# Point mutations in a nanobody directed at a bacterial phosphatase

The target is bacterial 3-deoxy-manno-octulosonate-8-phosphatase.

Target sequence: MKTNSKNNQKHSLVLKNIQLIVYDFDGVMTDNKVIVREDGLESVVVNRSDGLAIEMIKSKGIKQIILSKEKNRVVEMRAKKLGISVIKGINNKKETLISYCKEENIQLNGVVYIGNDINDLEAMKMVGYPICPLDAYEEVREISKIILDVPGGNGVVRDFLKYIKIDCNQGDT

Starting nanobody sequence, numbered sequentially like the target: QVQLQESGGGLVQPGGSLRLSCAASGSVSSIFRMGWYRQPPGKQREWVATIWSDGDINYADSVKGRFAISRDNAKNTVYLQMNDLKPEDTAVYYCNAIDGTSGSWGQGTQVTVSS

Backbone model:
Amino acid sequence: MKTNSKNNQKHSLVLKNIQLIVYDFDGVMTDNKVIVREDGLESVVVNRSDGLAIEMIKSKGIKQIILSKEKNRVVEMRAKKLGISVIKGINNKKETLISYCKEENIQLNGVVYIGNDINDLEAMKMVGYPICPLDAYEEVREISKIILDVPGGNGVVRDFLKYIKIDCNQGDT
Amino acid sequence: QVQLQESGGGLVQPGGSLRLSCAASGSVSSIFRMGWYRQPPGKQREWVATIWSDGDINYADSVKGRFAISRDNAKNTVYLQMNDLKPEDTAVYYCNAIDGTSGSWGQGTQVTVSS
């Protein structure tokens, strides 16, 4: 059993005024492992339960994007399946995030950023809701408002759903 | 554009208490979180506590139960009440504020816990 003392008092917390949810891909939607083939093609494993969670969040009208340094087509194909946008092959997640939010007229204090590693750190320091999976890098965990109860690839977006009010009767309790 | 001024540091014996203050000025309405960091002698700066604009609070494990962060919104001031101080709490304490453009840091205030 993994303990998360930072979040023990936060089970009833509901985040408000969310304009954008930004997901890192590797280590958030995946377990950060890659199958590398002899021909150089790569595969990752994603969690089916995140698809339902993203659809439920989408029904609230909340914009969602994937932000990834990875250049291969795996993240693009997952984003297409999820029906959300992706920005891939980027060098600087902070600069990209700031530019995107400026172009889309999104306030950074209304941004959820779910990240796990050092390359997410500077972007996460700039947003209203920095959030990480259970197994995120130590410094990422320290600056996160919420540490989720599952590690990367194990339904991170599904676990995050409990911090968003979804308009259904079962979600009100 | 946000300026931070720390105060309240000093010399204290083990088991004692200090209260640090961090007054923010400038473009303060955009601040959505403030926090305290510390730099022990010869070590890297480390996180201590954060207070979020919705009133949520996080503490480092090393200070939980001994330190309390609070905010006076009318004065744009954040406090760090430090109780049951130990020699390992000796550090320069820095205030930090985040407003969505870049973080702001104060100049630091020295806390020394020594018998």
């Amino acid at each position: 059993m993994k303990t998360n003392s930072k979040n023990n008092q936060k089970h009833s917390l509901v985040l408000k005024n969310i304009q954008l949810i930004v997901y890192d891909f590797d280590g958030v939607m995946t377990d950060n492992k890659v199958i590398v083939r002899e021909d150089g093609l790569e595969s990752v494993v994603v969690n089916r339960s995140d698809g339902l969670a993203i659809e439920m969040i989408k029904s609230k009208g909340i914009k969602q994007i994937i932000l990834s340094k990875e250049k291969n087509r795996v993240v693009e194909m997952r984003a297409k399946k999820l029906g959300i946008s992706v920005i891939k092959g980027i060098n600087n997640k902070k600069e990209t995030l700031i530019s995107y939010c400026k172009e889309e007229n999104i306030q950074l204090n209304g941004v959820v950023y779910i990240g796990n590693d050092i390359n997410d750190l500077e972007a996460m320091k700039m947003v209203g809701y920095p959030i990480c999976p259970l197994d995120a890098y130590e410094e990422v965990r320290e600056i996160s408002k919420i540490i989720l109860d599952v590690p990367g690839g194990n339904g991170v977006v599904r676990d995050f759903l409990k911090y968003i009010k979804i308009d259904c009767n079962q979600g009100d309790t | 554009q946000v300026q931070l001024q720390e105060s309240g540091g000093g010399l204290v014996q083990p088991g004692g208490s200090l209260r640090l203050s961090c007054a923010a000025s400038g473009s303060v309405s955009s601040i959505f979180r403030m926090g305290w960091y510390r730099q022990p002698p010869g070590k890297q700066r480390e996180w201590v506590a954060t207070i979020w604009s919705d009133g949520d609070i996080n503490y480092a494990d090393s200070v939980k139960g001994r330190f309390a962060i609070s905010r006076d919104n009318a004065k744009n001031t954040v406090y760090l009440q430090m109780n049951d101080l130990k020699p390992e709490d000796t550090a320069v304490y820095y205030c930090n504020a985040i407003d969505g453009t870049s973080g702001s840091w104060g100049q630091g205030t020295q806390v020394t816990v020594s018998s």

All structures and binding outcomes below are computed, and none has been confirmed by experiment.

## 1. Asn58Tyr

The starting nanobody is the first parent sequence. Its Asn58, in CDR2, only grazes target Lys10, Ser144 and Lys145. For binding to the target, Asn58Tyr is predicted to be highly detrimental. The variant cannot be placed reliably, possibly because the site has no room for an aromatic ring.

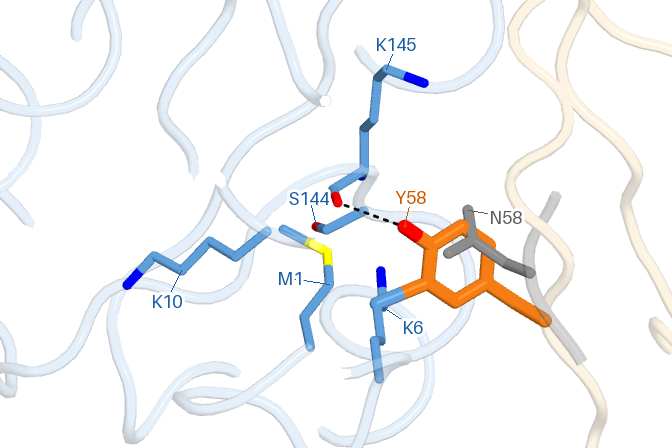
Asn58Tyr is shown with the old side chain in gray, the new in orange, and target residues, including Lys10, Ser144 and Lys145, in blue. These views use one predicted model apiece and draw its polar contacts as dashes; the text follows the consensus of the predictions, so the two can differ.

## 2. Ile98Val

Binder Ile98, in CDR3, makes marginal contact with target Lys125. Benchmarked against the parent sequence, Ile98Val ranks lower for predicted binding. Valine keeps that faint contact, but the pose shifts: binder Arg33 gains a hydrogen bond to the target Ile143 backbone, and binder Trp47 and Trp52 meet target Lys6 and Ser144, respectively. These gains apparently fail to offset the altered fit.

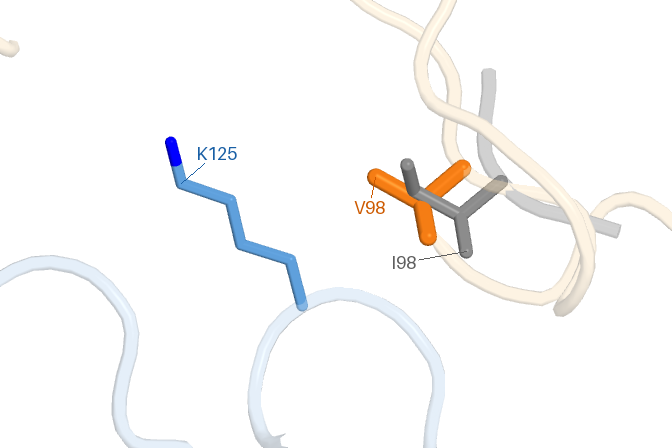
Ile98Val is shown beside target Lys125.

## 3. Ile98Asp

The same isoleucine, at the edge of target Lys125, is now replaced by an acid. In the computational screen, Ile98Asp is predicted to weaken binding greatly. No dependable pose emerges. The cost of stripping water from a carboxylate may exceed any attraction to the lysine.

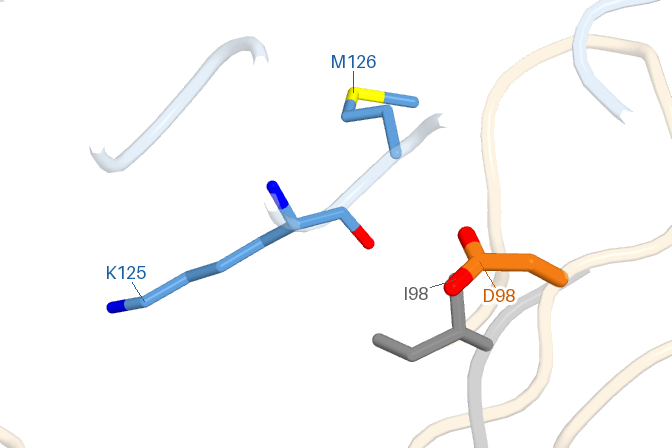
Ile98Asp is shown with target Lys125 and Met126.

## 4. Asp54Gly

In the binder's CDR2, Asp54 forms a salt bridge with target Lys145. Relative to the parent sequence, Asp54Gly is expected to make the nanobody a much poorer binder. Its position on the target becomes uncertain, plausibly because glycine removes the charge pair and loosens the loop.

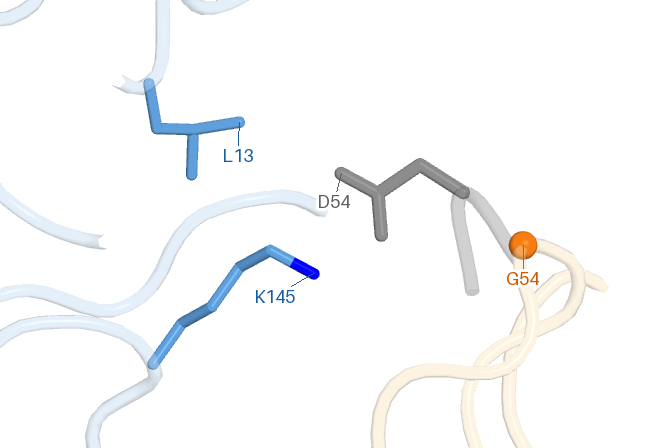
Asp54Gly is shown with target Leu13 and Lys145.

## 5. Gly100Thr

Binder Gly100, in CDR3, scarcely reaches target Leu108. According to the structural model, Gly100Thr greatly increases binding. Threonine rests against target Gln107 and Asn109, and its backbone forms a hydrogen bond with that of Leu108. A β-branched residue probably adds contact surface while steadying CDR3 alongside this target loop. The variant becomes the parent sequence.

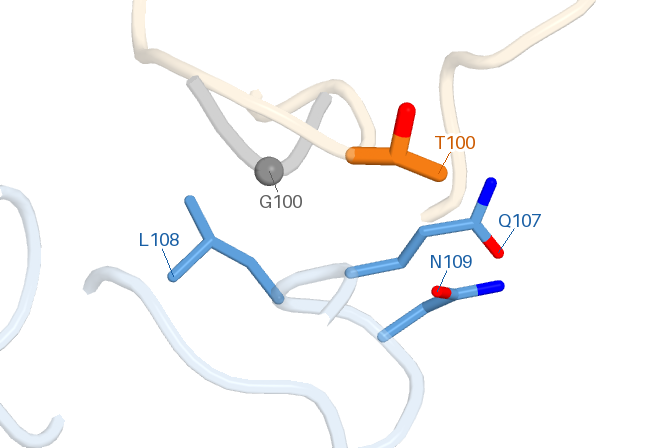
Gly100Thr is shown with target Gln107, Leu108 and Asn109, with the old binder superposed on the new pose.

## 6. Asp56Asn

Binder Asp56, in CDR2, also forms a salt bridge with target Lys145. The Asp56Asn variant is predicted to bind far less avidly than the parent sequence. Asparagine still lies against the lysine, but the ionic pairing is gone. Since the two side chains are nearly alike in shape, charge is the likely difference.

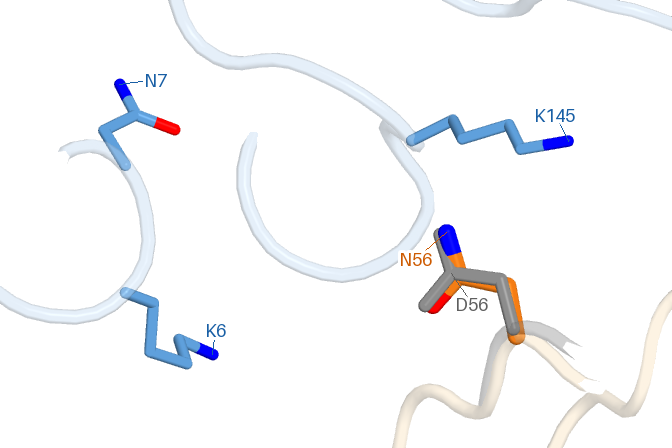
Asp56Asn is shown with target Lys6, Asn7 and Lys145.

## 7. Phe32Tyr

In CDR1, binder Phe32 lies against target Leu108, Asn109, Val127 and Gly128. For modelled binding, Phe32Tyr is strongly detrimental. Tyrosine keeps this packing except at Leu108, and hydrogen-bonds to the target backbone at Met126 and Val127. However, binder Arg33 loses its bond to target Val127, and binder Tyr37 and Trp47 lose their packing against target Lys125 and Ile143, respectively. Accommodating the hydroxyl appears to disturb the surrounding interface.

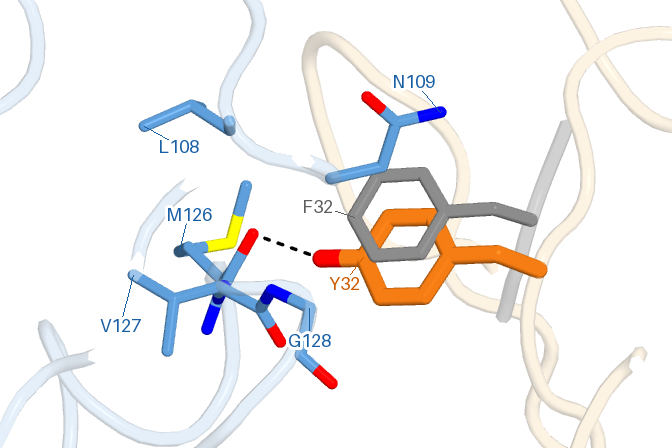
Phe32Tyr is shown with target Leu108, Asn109, Met126, Val127 and Gly128.

## 8. Ile98Leu

In the current parent sequence, binder Ile98 sits against target Met126. Benchmarked against that sequence, Ile98Leu ranks far lower for predicted binding. There is no trustworthy pose, so contacts cannot explain the result. Leucine matches isoleucine in size and hydrophobicity, which, with the milder loss for valine, suggests that β-branching matters here.

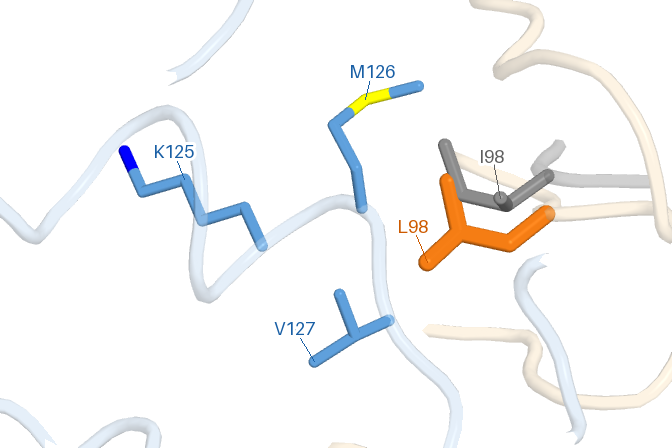
Ile98Leu is shown with target Lys125, Met126 and Val127.

## 9. Arg33Lys

Binder Arg33, in CDR1, hydrogen-bonds to the target backbone at Met124, Lys125 and Val127, around the end of a helix. Relative to the parent sequence, Arg33Lys is predicted to make the nanobody a better binder. Lysine keeps the bonds to Lys125 and Val127 but not Met124, and binder framework residue Asp61 gains contact with target Glu142. The smaller cation may fit better among the backbone carbonyls. This mutation joins Gly100Thr in the parent sequence.

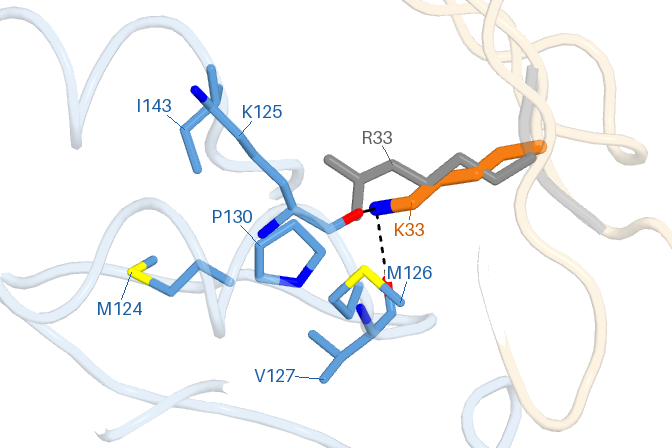
Arg33Lys is shown with target residues including Met124, Lys125 and Val127.

## 10. Asp54Tyr

Binder Asp54, still paired with target Lys145, is exchanged for an aromatic residue. In the model, Asp54Tyr makes the nanobody a far poorer binder than the parent sequence. Tyrosine finds no stable partner, and binder Trp52 loses its hydrogen bond to the target Gly128 backbone. Bulk seems unable to replace the charge and may unsettle CDR2.

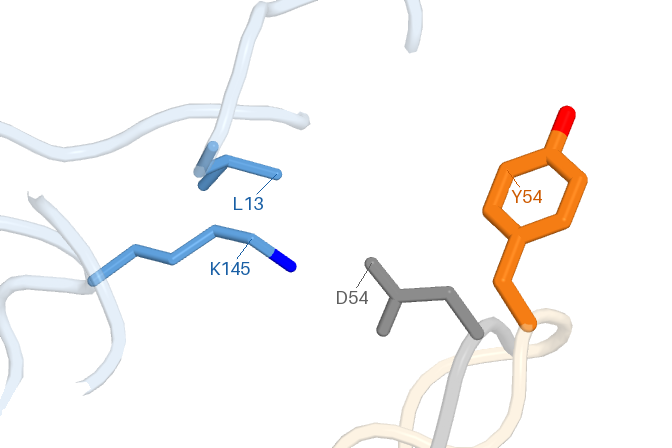
Asp54Tyr is shown with target Leu13 and Lys145.

## 11. Asp54Asn

This trial converts binder Asp54, the partner of target Lys145, to its amide. According to the structural model, Asp54Asn decreases binding. Asparagine only brushes the lysine, and binder Asn58 loses its bond to the target Glu142 backbone. The loss is smaller than with glycine or tyrosine, suggesting that both the shape and the charge of aspartate contribute.

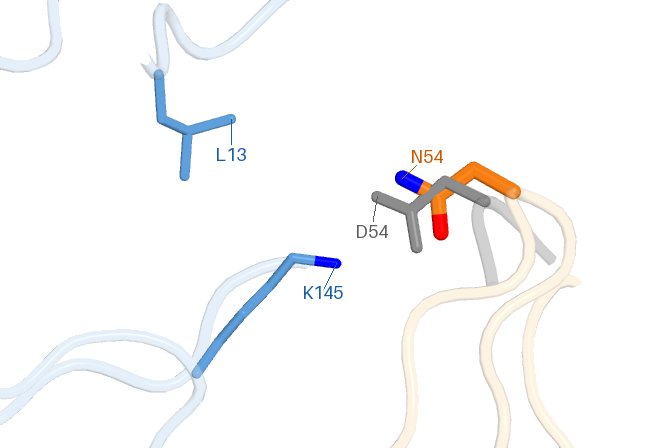
Asp54Asn is shown with target Leu13 and Lys145.

## 12. Gly103Ala

Binder Gly103, in CDR3, lies just within reach of target Met126. The Gly103Ala variant is expected to bind about as well as the parent sequence. Alanine packs against the methionine, but the added contact is presumably too small to matter. The mutation is not carried forward.

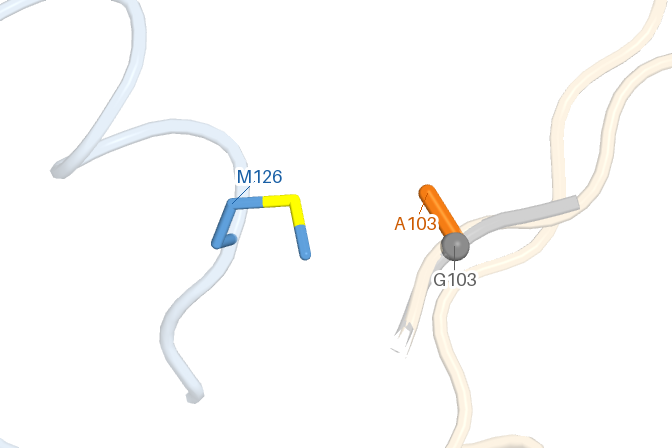
Gly103Ala is shown beside target Met126.

## 13. Phe32Asn

A small amide replaces the ring of binder Phe32, which covers target Leu108, Asn109, Val127 and Gly128. In the computational screen, Phe32Asn is predicted to weaken binding. Asparagine instead bonds to the target Gly128 backbone and touches Tyr129. Binder Lys33 gains contacts with target Met124 and Gly128, and binder Ile98 with target Leu108, while binder Asp61 loses its packing against target Glu142. The rearrangement probably compensates only partly for the missing ring.

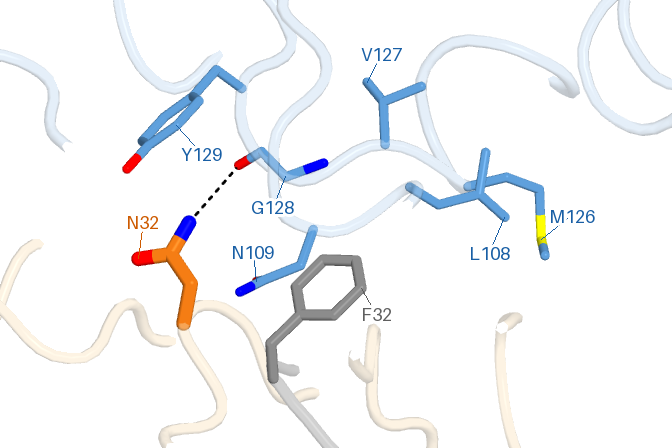
Phe32Asn is shown with target residues including Leu108, Gly128 and Tyr129.

## 14. Lys33Glu

Binder Lys33 donates hydrogen bonds to the target backbone at Lys125 and Val127. Relative to the parent sequence, the charge reversal Lys33Glu is predicted to give a much poorer binder. The nanobody adopts a different pose, in which Glu33 forms a salt bridge with target Lys145. A carboxylate cannot donate hydrogen bonds to carbonyls, which likely explains why the original arrangement is lost.

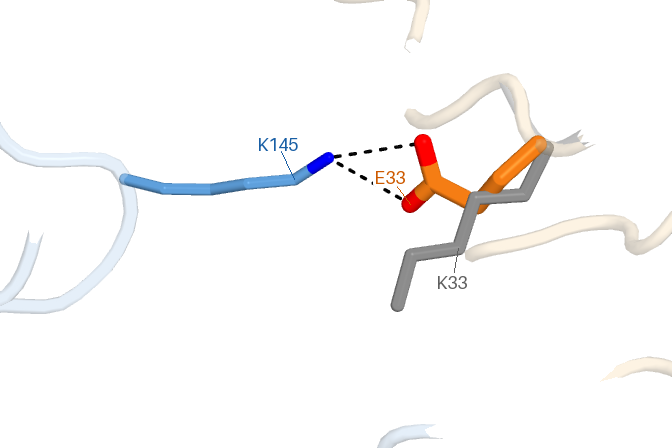
Lys33Glu is shown with target Lys145, with the old binder superposed on the new pose.

## 15. Phe32Glu

An acid replaces binder Phe32 in its seat on target Leu108, Asn109, Val127 and Gly128. According to the structural model, Phe32Glu decreases binding. Glutamate packs against and hydrogen-bonds to target Tyr129. Binder Ser30, Asp56 and Ile98 gain contacts with target Asn109, Lys10 and Leu108, respectively, while binder Asp61 again loses its packing against target Glu142. As with asparagine, the new interactions seem worth less than the phenyl ring's fit.

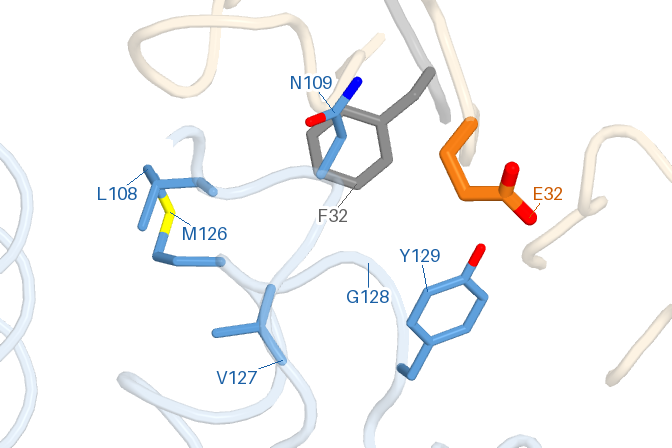
Phe32Glu is shown with target residues including Leu108, Asn109 and Tyr129.

## The final design and the target's preferences

The best design is Arg33Lys+Gly100Thr, which has a confidently modelled interface and is predicted to bind far better than the starting nanobody.

Final sequence: QVQLQESGGGLVQPGGSLRLSCAASGSVSSIFKMGWYRQPPGKQREWVATIWSDGDINYADSVKGRFAISRDNAKNTVYLQMNDLKPEDTAVYYCNAIDTTSGSWGQGTQVTVSS

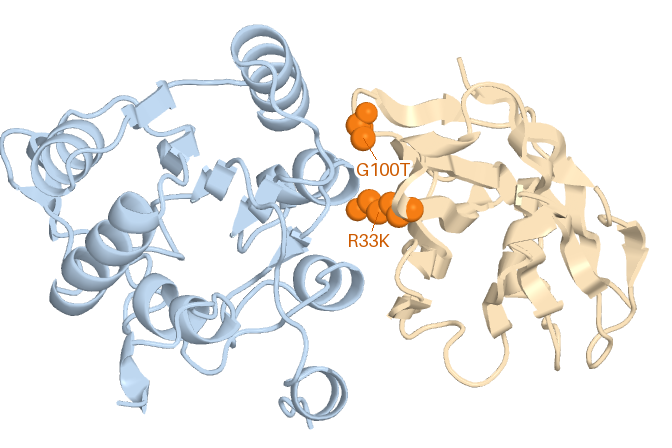
The final complex is shown with the target in pale blue, the binder in pale orange, and the mutated side chains, Lys33 and Thr100, as orange spheres.

The predictions favor a binder that engages the target's exposed backbone. At binder position 100, threonine pairs with the target loop around Leu108 and gives the largest gain. Position 33 calls for a cationic donor to the target backbone at Lys125 and Val127, with lysine preferred to arginine. Aspartates at binder positions 54 and 56 are both favored opposite target Lys145.

The hydrophobic positions appear selective for shape: phenylalanine is preferred at 32, against target Leu108 and Val127, and isoleucine at 98, against target Met126. Binder Asn58 supplies a compact polar link to the target backbone at Glu142 and Ser144. Binder Tyr37, Trp47 and Trp52 add aromatic packing, although no trial varies them, and position 103 accepts glycine or alanine.

The predictions disfavor neutralizing either aspartate, placing an acid at 32, 33 or 98, and introducing tyrosine at 32, 54 or 58. Even conservative mutations can be costly, and new contacts do not necessarily make up for those they displace.